User: The target is a YdhG-like domain-containing protein from Actinomycetes: MTTIDELVAGLDDERRETATRLCTLLDSALPEASARVYHGHPVWLDEARPVAGFKPFPRYVTFMIWNAEPIDDTSGTLVPGARMSTVKYAAAEEIDEALVRDWLARSAGVRGA

The starting nanobody, numbered sequentially, is: QVQLVESGGGLVQAGGSLKVSCAASGRTIDNYDVAWFRQAPGKEREFVSGIDIFGDTYYADSVKGRFTISRDNTKNTVSLQMDSLKPEDTAVYYCAATQDFDSDKFEASYFSYWGQGTQVTVSS

Co-folded model of the target and the binder:
């Protein structure tokens, strides 16, 4: 069984830097979520519901966020999909952590409560 | 509790096509791994195709290139388009779903919810 740490350690340097940044961000933003590798993807779960995750590819890391309908992403960064919205990060520097935290808050429906 | 009902089974000539569908109720299907299994007379139930919570699709070697799984969240359904059917595809086709993320294998024992099955018969 592969852990998130083992999966990330096996990546090339640039993918590993990006994935590590996402893990740190998601752990801090979703402190009550359980995290695991599922079908080769790190995923953060609220009980049985997927909230966010990512998949590394050779030239980028795809970040995924479920329940994206409440997100009004005025930046145009998220790409809408049938079950989740995504963004591709080619490098860790492309991650706007404040923006990602805002997306996660809006997805959870707790922003401004 | 998600409830699953298969439809679309029937009799078709070899080389033909058929689409089976799995309608989910009670819960939205997009938070489940969903798979089709089949069981032919005298054989064990076997994995045919699956779609995971990330939208990635999986196929048994025997059906790759012939079968296509898809999910329609607006209808809360998962469908299996079966092309170039062969007599050996004859079986009862079962839709199954799981949210038990303790295993990511497409084996029947890891699936919690099952439909009643739909018969597909391919005549030679």
């Amino acid at each position: 069984m592969t852990t998130i740490d083992e999966l990330v350690a096996g990546l090339d340097d640039e993918r590993r830097e990006t994935a590590t940044r996402l893990c740190t961000l998601l752990d801090s933003a979703l402190p009550e979520a359980s995290a695991r590798v599922y079908h080769g993807h790190p995923v953060w779960l609220d009980e049985a519901r997927p909230v966010a995750g990512f998949k590394p590819f050779p030239r980028y890391v795809t970040f995924m966020i479920w329940n994206a309908e409440p997100i009004d992403d005025t930046s145009g960064t998220l790409v809408p999909g049938a079950r989740m919205s995504t963004v591709k990060y080619a490098a860790a520097e492309e991650i706007d952590e404040a923006l990602v935290r805002d997306w996660l808050a809006r997805s959870a429906g707790v922003r401004g409560a | 509790q998600v409830q699953l009902v298969e439809s679309g089974g029937g009799l078709v000539q070899a080389g033909g096509s058929l689409k089976v569908s799995c309608a989910a109720s009670g819960r939205t299907i997009d938070n489940y791994d969903v798979a089709w299994f089949r069981q032919a007379p005298g054989k064990e139930r076997e994995f045919v195709s699956g779609i995971d919570i990330f939208g990635d699709t999986y196929y048994a070697d025997s059906v790759k290139g012939r079968f296509t799984i898809s999910r329609d969240n607006t209808k809360n359904t998962v469908s299996l388009q079966m092309d170039s059917l062969k007599p050996e595809d004859t079986a009862v086709y079962y839709c199954a779903a799981t949210q038990d993320f303790d295993s990511d294998k497409f084996e029947a024992s890891y699936f919690s919810y099952w439909g009643q099955g739909t018969q597909v018969t391919v005549s030679s």

Expert: All structures and outcomes here are computed predictions rather than measurements.

User: Does the D102E variant improve binding to the target?

Expert: No, it is a predicted regression. D102 in CDR3 forms a salt bridge with target R36. Glutamate keeps the charge and adds reach, yet the variant has no reliable docking, so the cause is unclear. The starting design remains the parent.

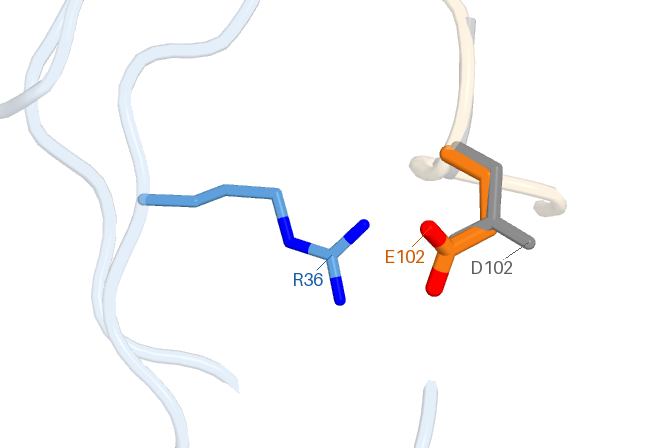
D102E near target R36, with the old side chain gray, the new one orange and target residues blue. Each close-up shows one of several predicted models, with close polar atoms joined by dashes; the text follows the consensus of the predictions, so the two can differ.

User: Can I order D104N without worrying about losing binding?

Expert: No, predicted binding drops sharply. D104 in CDR3 rests against target Y38 and H39 and hydrogen bonds with H39. Asparagine is similar in size but neutral, and the complex becomes uncertain, suggesting that the carboxylate matters.

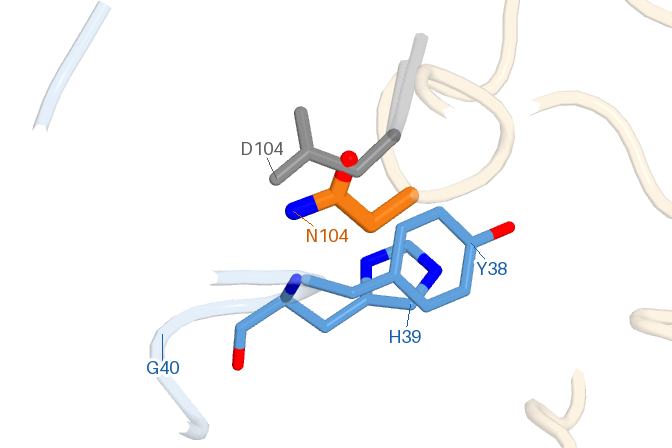
D104N overlaid on the parent's pose, beside target Y38, H39 and G40.

User: What's the binding verdict on D56Y?

Expert: Unfavorable: much weaker predicted binding. D56 in CDR2 pairs with target K55. Tyrosine removes the charge and adds bulk, either of which may explain why no dependable pose emerges.

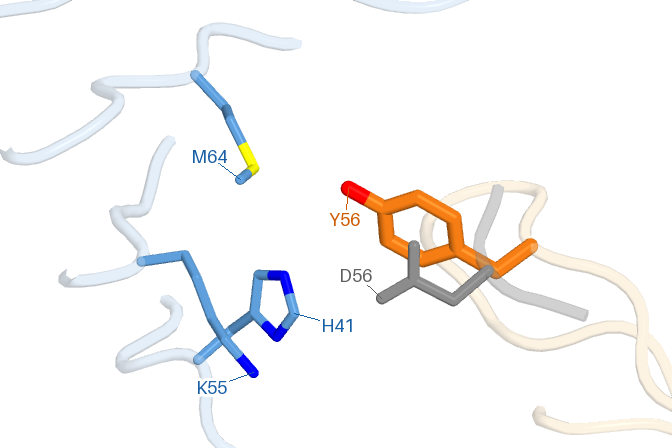
D56Y near target H41, K55 and M64.

User: Rate D52K/G55F as a modification to the binder.

Expert: Very harmful, by prediction. In CDR2, D52 lies against target H39, while G55 has no stable contact. A reversed charge or a ring replacing flexible glycine could upset the loop, but the docking is too uncertain to say.

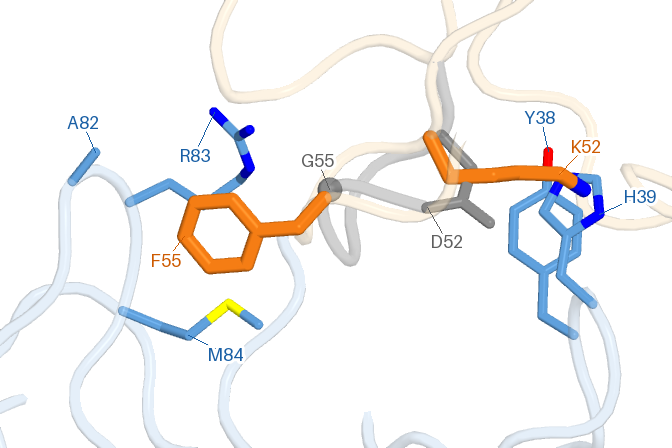
D52K/G55F overlaid on the parent's pose, near target Y38, H39 and R83.

User: Is D30N/D56E/D104E an improvement?

Expert: No, a large predicted regression, with no trustworthy pose. In the parent, D30 in CDR1 touches target R83, D56 pairs with target K55, and D104 bonds to target H39. Both glutamates preserve charge, so length may matter, though no substitution can be singled out.

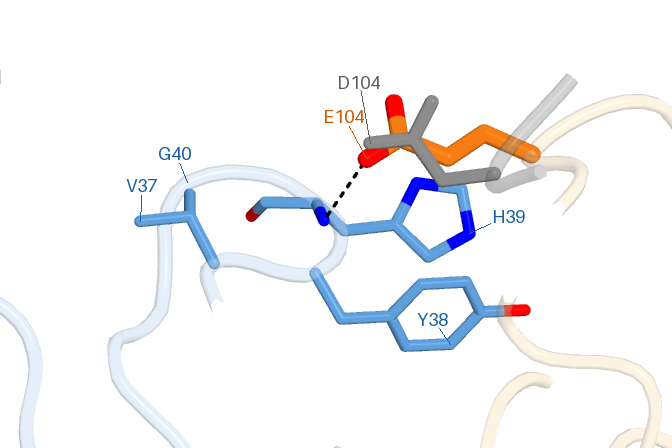
D104E beside target Y38, H39 and G40.

User: Can I order I29L without risking binding?

Expert: Yes, binding is predicted to improve. Neither residue at this CDR1 position makes steady contact with the target, so contacts don't explain the gain; leucine may support the loop better. This becomes the parent.

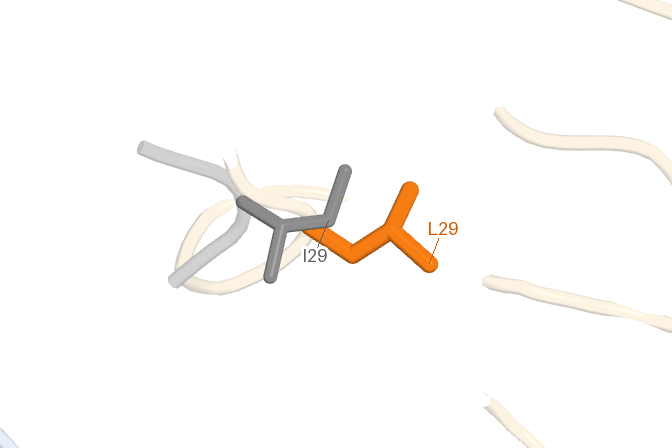
I29L, with no target residue close enough to draw.

User: What's the verdict on Q99N?

Expert: Indifferent: no real predicted change. Both amides at this CDR3 position only graze target A48. Elsewhere, binder I53, N73 and F101 gain contact with target W66, A82 and P50 respectively, without evident benefit. The parent keeps Q99.

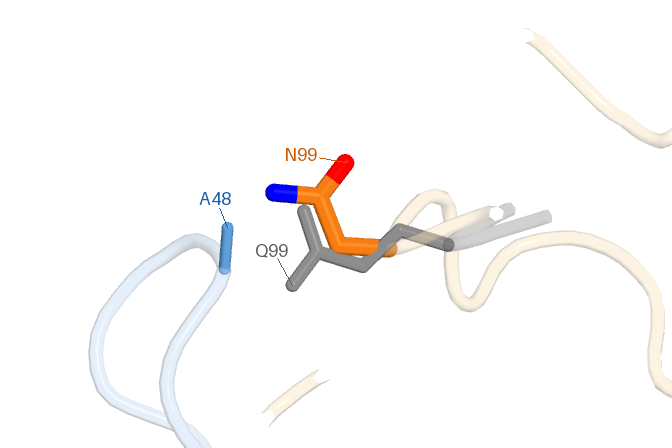
Q99N beside target A48.

User: How would you rate D52S/D56E?

Expert: Very harmful, most likely, as the predicted complex loses definition. In this parent, D52 sits against target H39 and D56 just brushes target H41. One side chain loses its charge and the other lengthens, and their effects can't be separated.

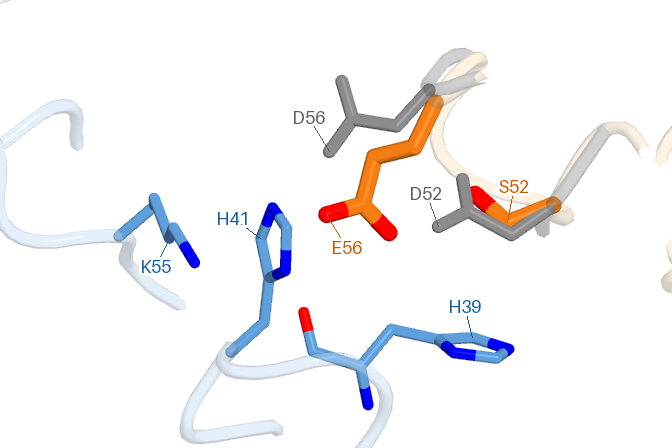
D52S/D56E overlaid on the parent's pose, near target H39, H41 and K55.

User: Does D30N/I51D/D102E improve binding?

Expert: Yes, a predicted improvement, and the new parent. I51 in CDR2 has no stable target contact, whereas D51 forms a salt bridge with target R83. N30 still touches that arginine, and E102 keeps the bridge to target R36. Binder D52 and I53 add backbone hydrogen bonds to target R83 and W66, and binder F54 meets target V43, while D104 loses target M1. The new charge pair is a plausible cause, especially as D102E alone fares worse, but it isn't isolated.

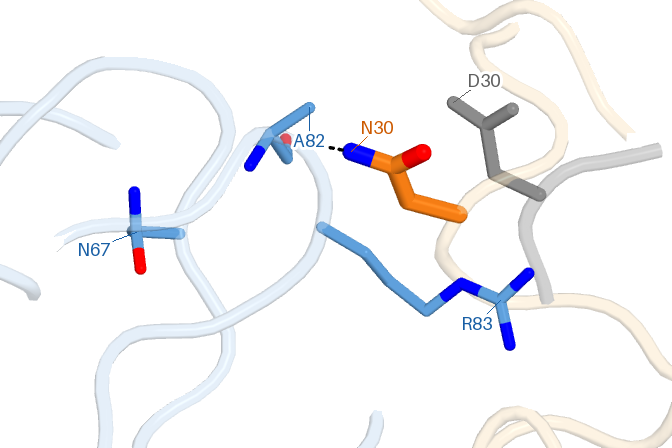
D30N near target N67, A82 and R83.

User: Is D33F/F54M/D56F safe to order?

Expert: No, binding is expected to fall steeply, and the docking is unreliable. D33 in CDR1 hydrogen bonds to target Y38 and H39. F54 in CDR2 nestles among target Y38, H39, H41, V43, K55, M64 and W66, and D56 pairs with K55. The variant gives up both carboxylates and that central ring together, so the blame can't be assigned.

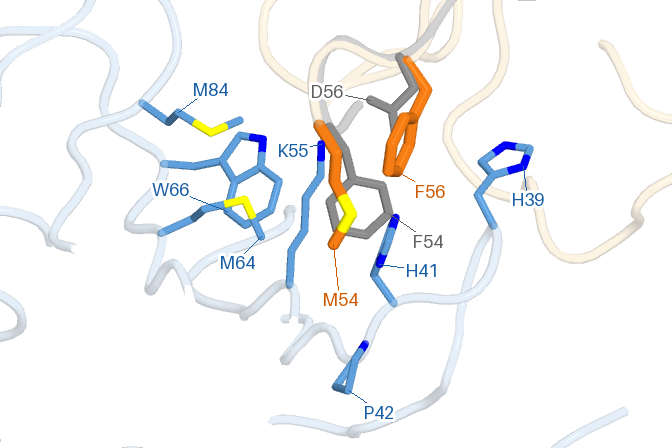
F54M and D56F near target H41, K55, M64 and W66.

User: What's the verdict on F54Y?

Expert: Unfavorable: far weaker predicted binding, with no settled pose. Tyrosine adds only a hydroxyl to the ring, which suggests that the pocket around target V43, M64 and W66 has little room or no partner for a polar tip.

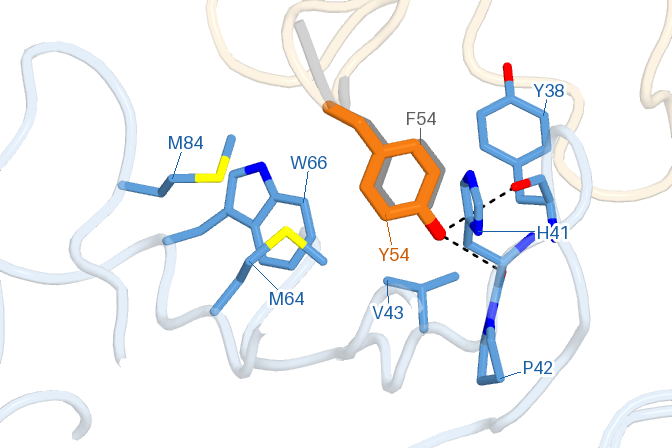
F54Y among target Y38, H41, V43, M64 and W66.

User: Rate D52L.

Expert: Very harmful, according to the prediction. D52 touches target H39 and makes a backbone hydrogen bond to target R83. With leucine, the binder has no convincing placement. Lysine and serine also appear in poor variants, so a short acidic side chain probably suits this spot.

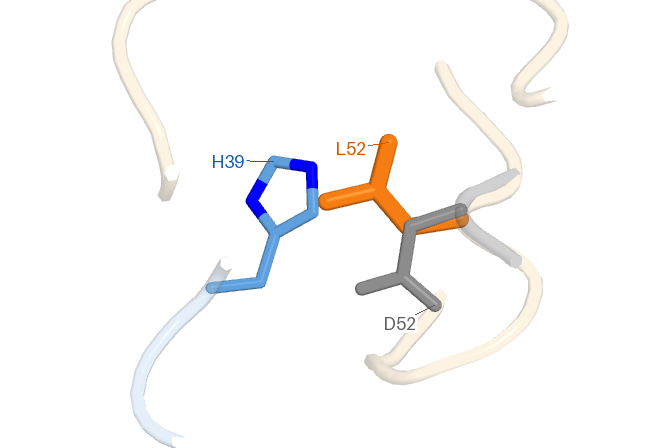
D52L overlaid on the parent's pose, beside target H39.

User: Does N31F/V34T represent an improvement?

Expert: Yes, predicted binding improves, and both substitutions carry forward. N31 in CDR1 touches only target P50, while F31 spreads across target R49, P50, W66 and N67. An aromatic ring suits proline and tryptophan surfaces and is the likelier contributor. Position 34 has no steady contact before or after, though an indirect effect remains possible.

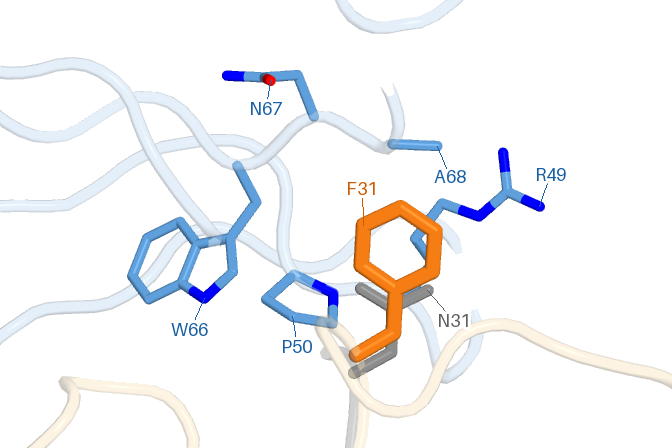
N31F against target R49, P50, W66 and N67.

User: Can I order F54L/Q99K/D104Y without losing binding?

Expert: No, predicted binding drops greatly. L54 gains a backbone hydrogen bond to target K55 but loses target H39, V43 and M64. Q99 now hydrogen bonds to the backbone of target A48, which K99 scarcely reaches. Y104 still touches target H39 but lacks aspartate's hydrogen bonds. Binder E102 loses its salt bridge and I53 its packing on target W66. New contacts from binder Y32 and F101 to target R83 and R36 apparently can't compensate.

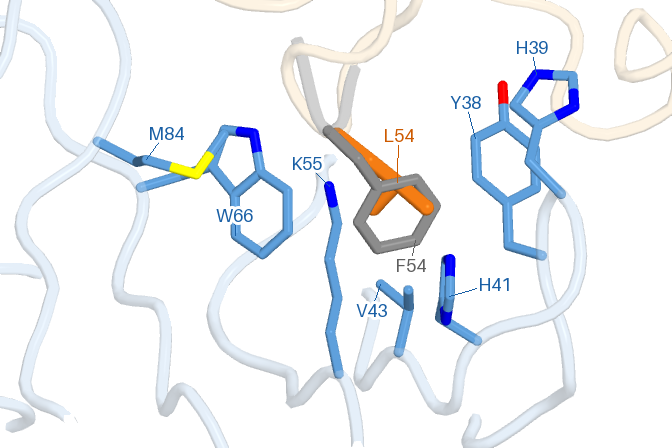
F54L among target Y38, H41, V43 and W66.

User: What's the verdict on Q99N in the current parent?

Expert: Favorable: stronger predicted binding, so it carries forward. N99 keeps glutamine's packing and hydrogen bond with target A48, and binder F101 gains target P50. That F101 contact also appears in the earlier, neutral Q99N variant, so it can't be the whole explanation. The shorter amide may help only once this position engages A48.

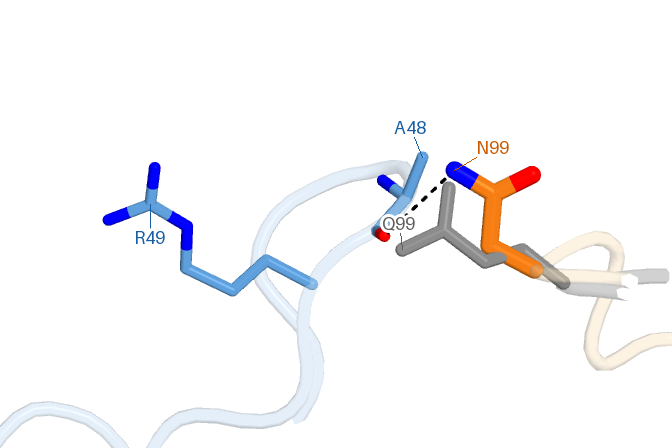
Q99N beside target A48 and R49.

User: Rate Y110R.

Expert: Neutral, most likely, in the prediction. Y110 in CDR3 has no stable target contact. Arginine reaches target Y38 with a hydrogen bond, but binder D104 loses a backbone hydrogen bond to target H39, perhaps cancelling the gain. The parent keeps Y110.

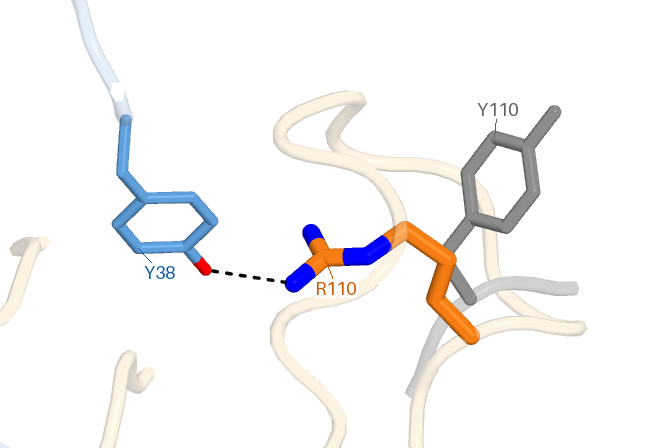
Y110R near target Y38.

User: Which design is best overall, and what does this target want?

Expert: The best carries I29L/D30N/N31F/V34T/I51D/Q99N/D102E and is predicted to bind far better than the start, with a confidently modelled interface: QVQLVESGGGLVQAGGSLKVSCAASGRTLNFYDTAWFRQAPGKEREFVSGDDIFGDTYYADSVKGRFTISRDNTKNTVSLQMDSLKPEDTAVYYCAATNDFESDKFEASYFSYWGQGTQVTVSS

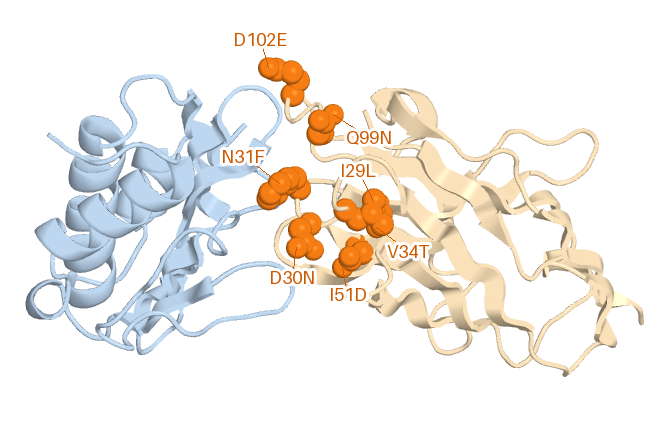
The final complex, with the target pale blue, the binder pale orange and side chains that differ from the start as orange spheres.

The predictions favor short acidic side chains at binder positions 33, 52 and 104 around target Y38 and H39, and at 56 opposite target K55. They favor phenylalanine at 54, in the pocket lined by target H41, M64 and W66. Binder I53 and F101 add hydrophobic packing on target Y38 and P50, and F106 covers target H39.

Around that core, the better designs have an aromatic ring at 31 over target P50 and W66, an aspartate at 51 facing target R83, and a short amide at 99 bonding to target A48, though the first two arise only in combinations. Leucine at 29 helps without steady contact. E102 is less certain, as its salt bridge is absent from the final model.

The predictions argue against replacing D52, D56 or D104, or altering F54 by even a hydroxyl: every variant that does so fares far worse.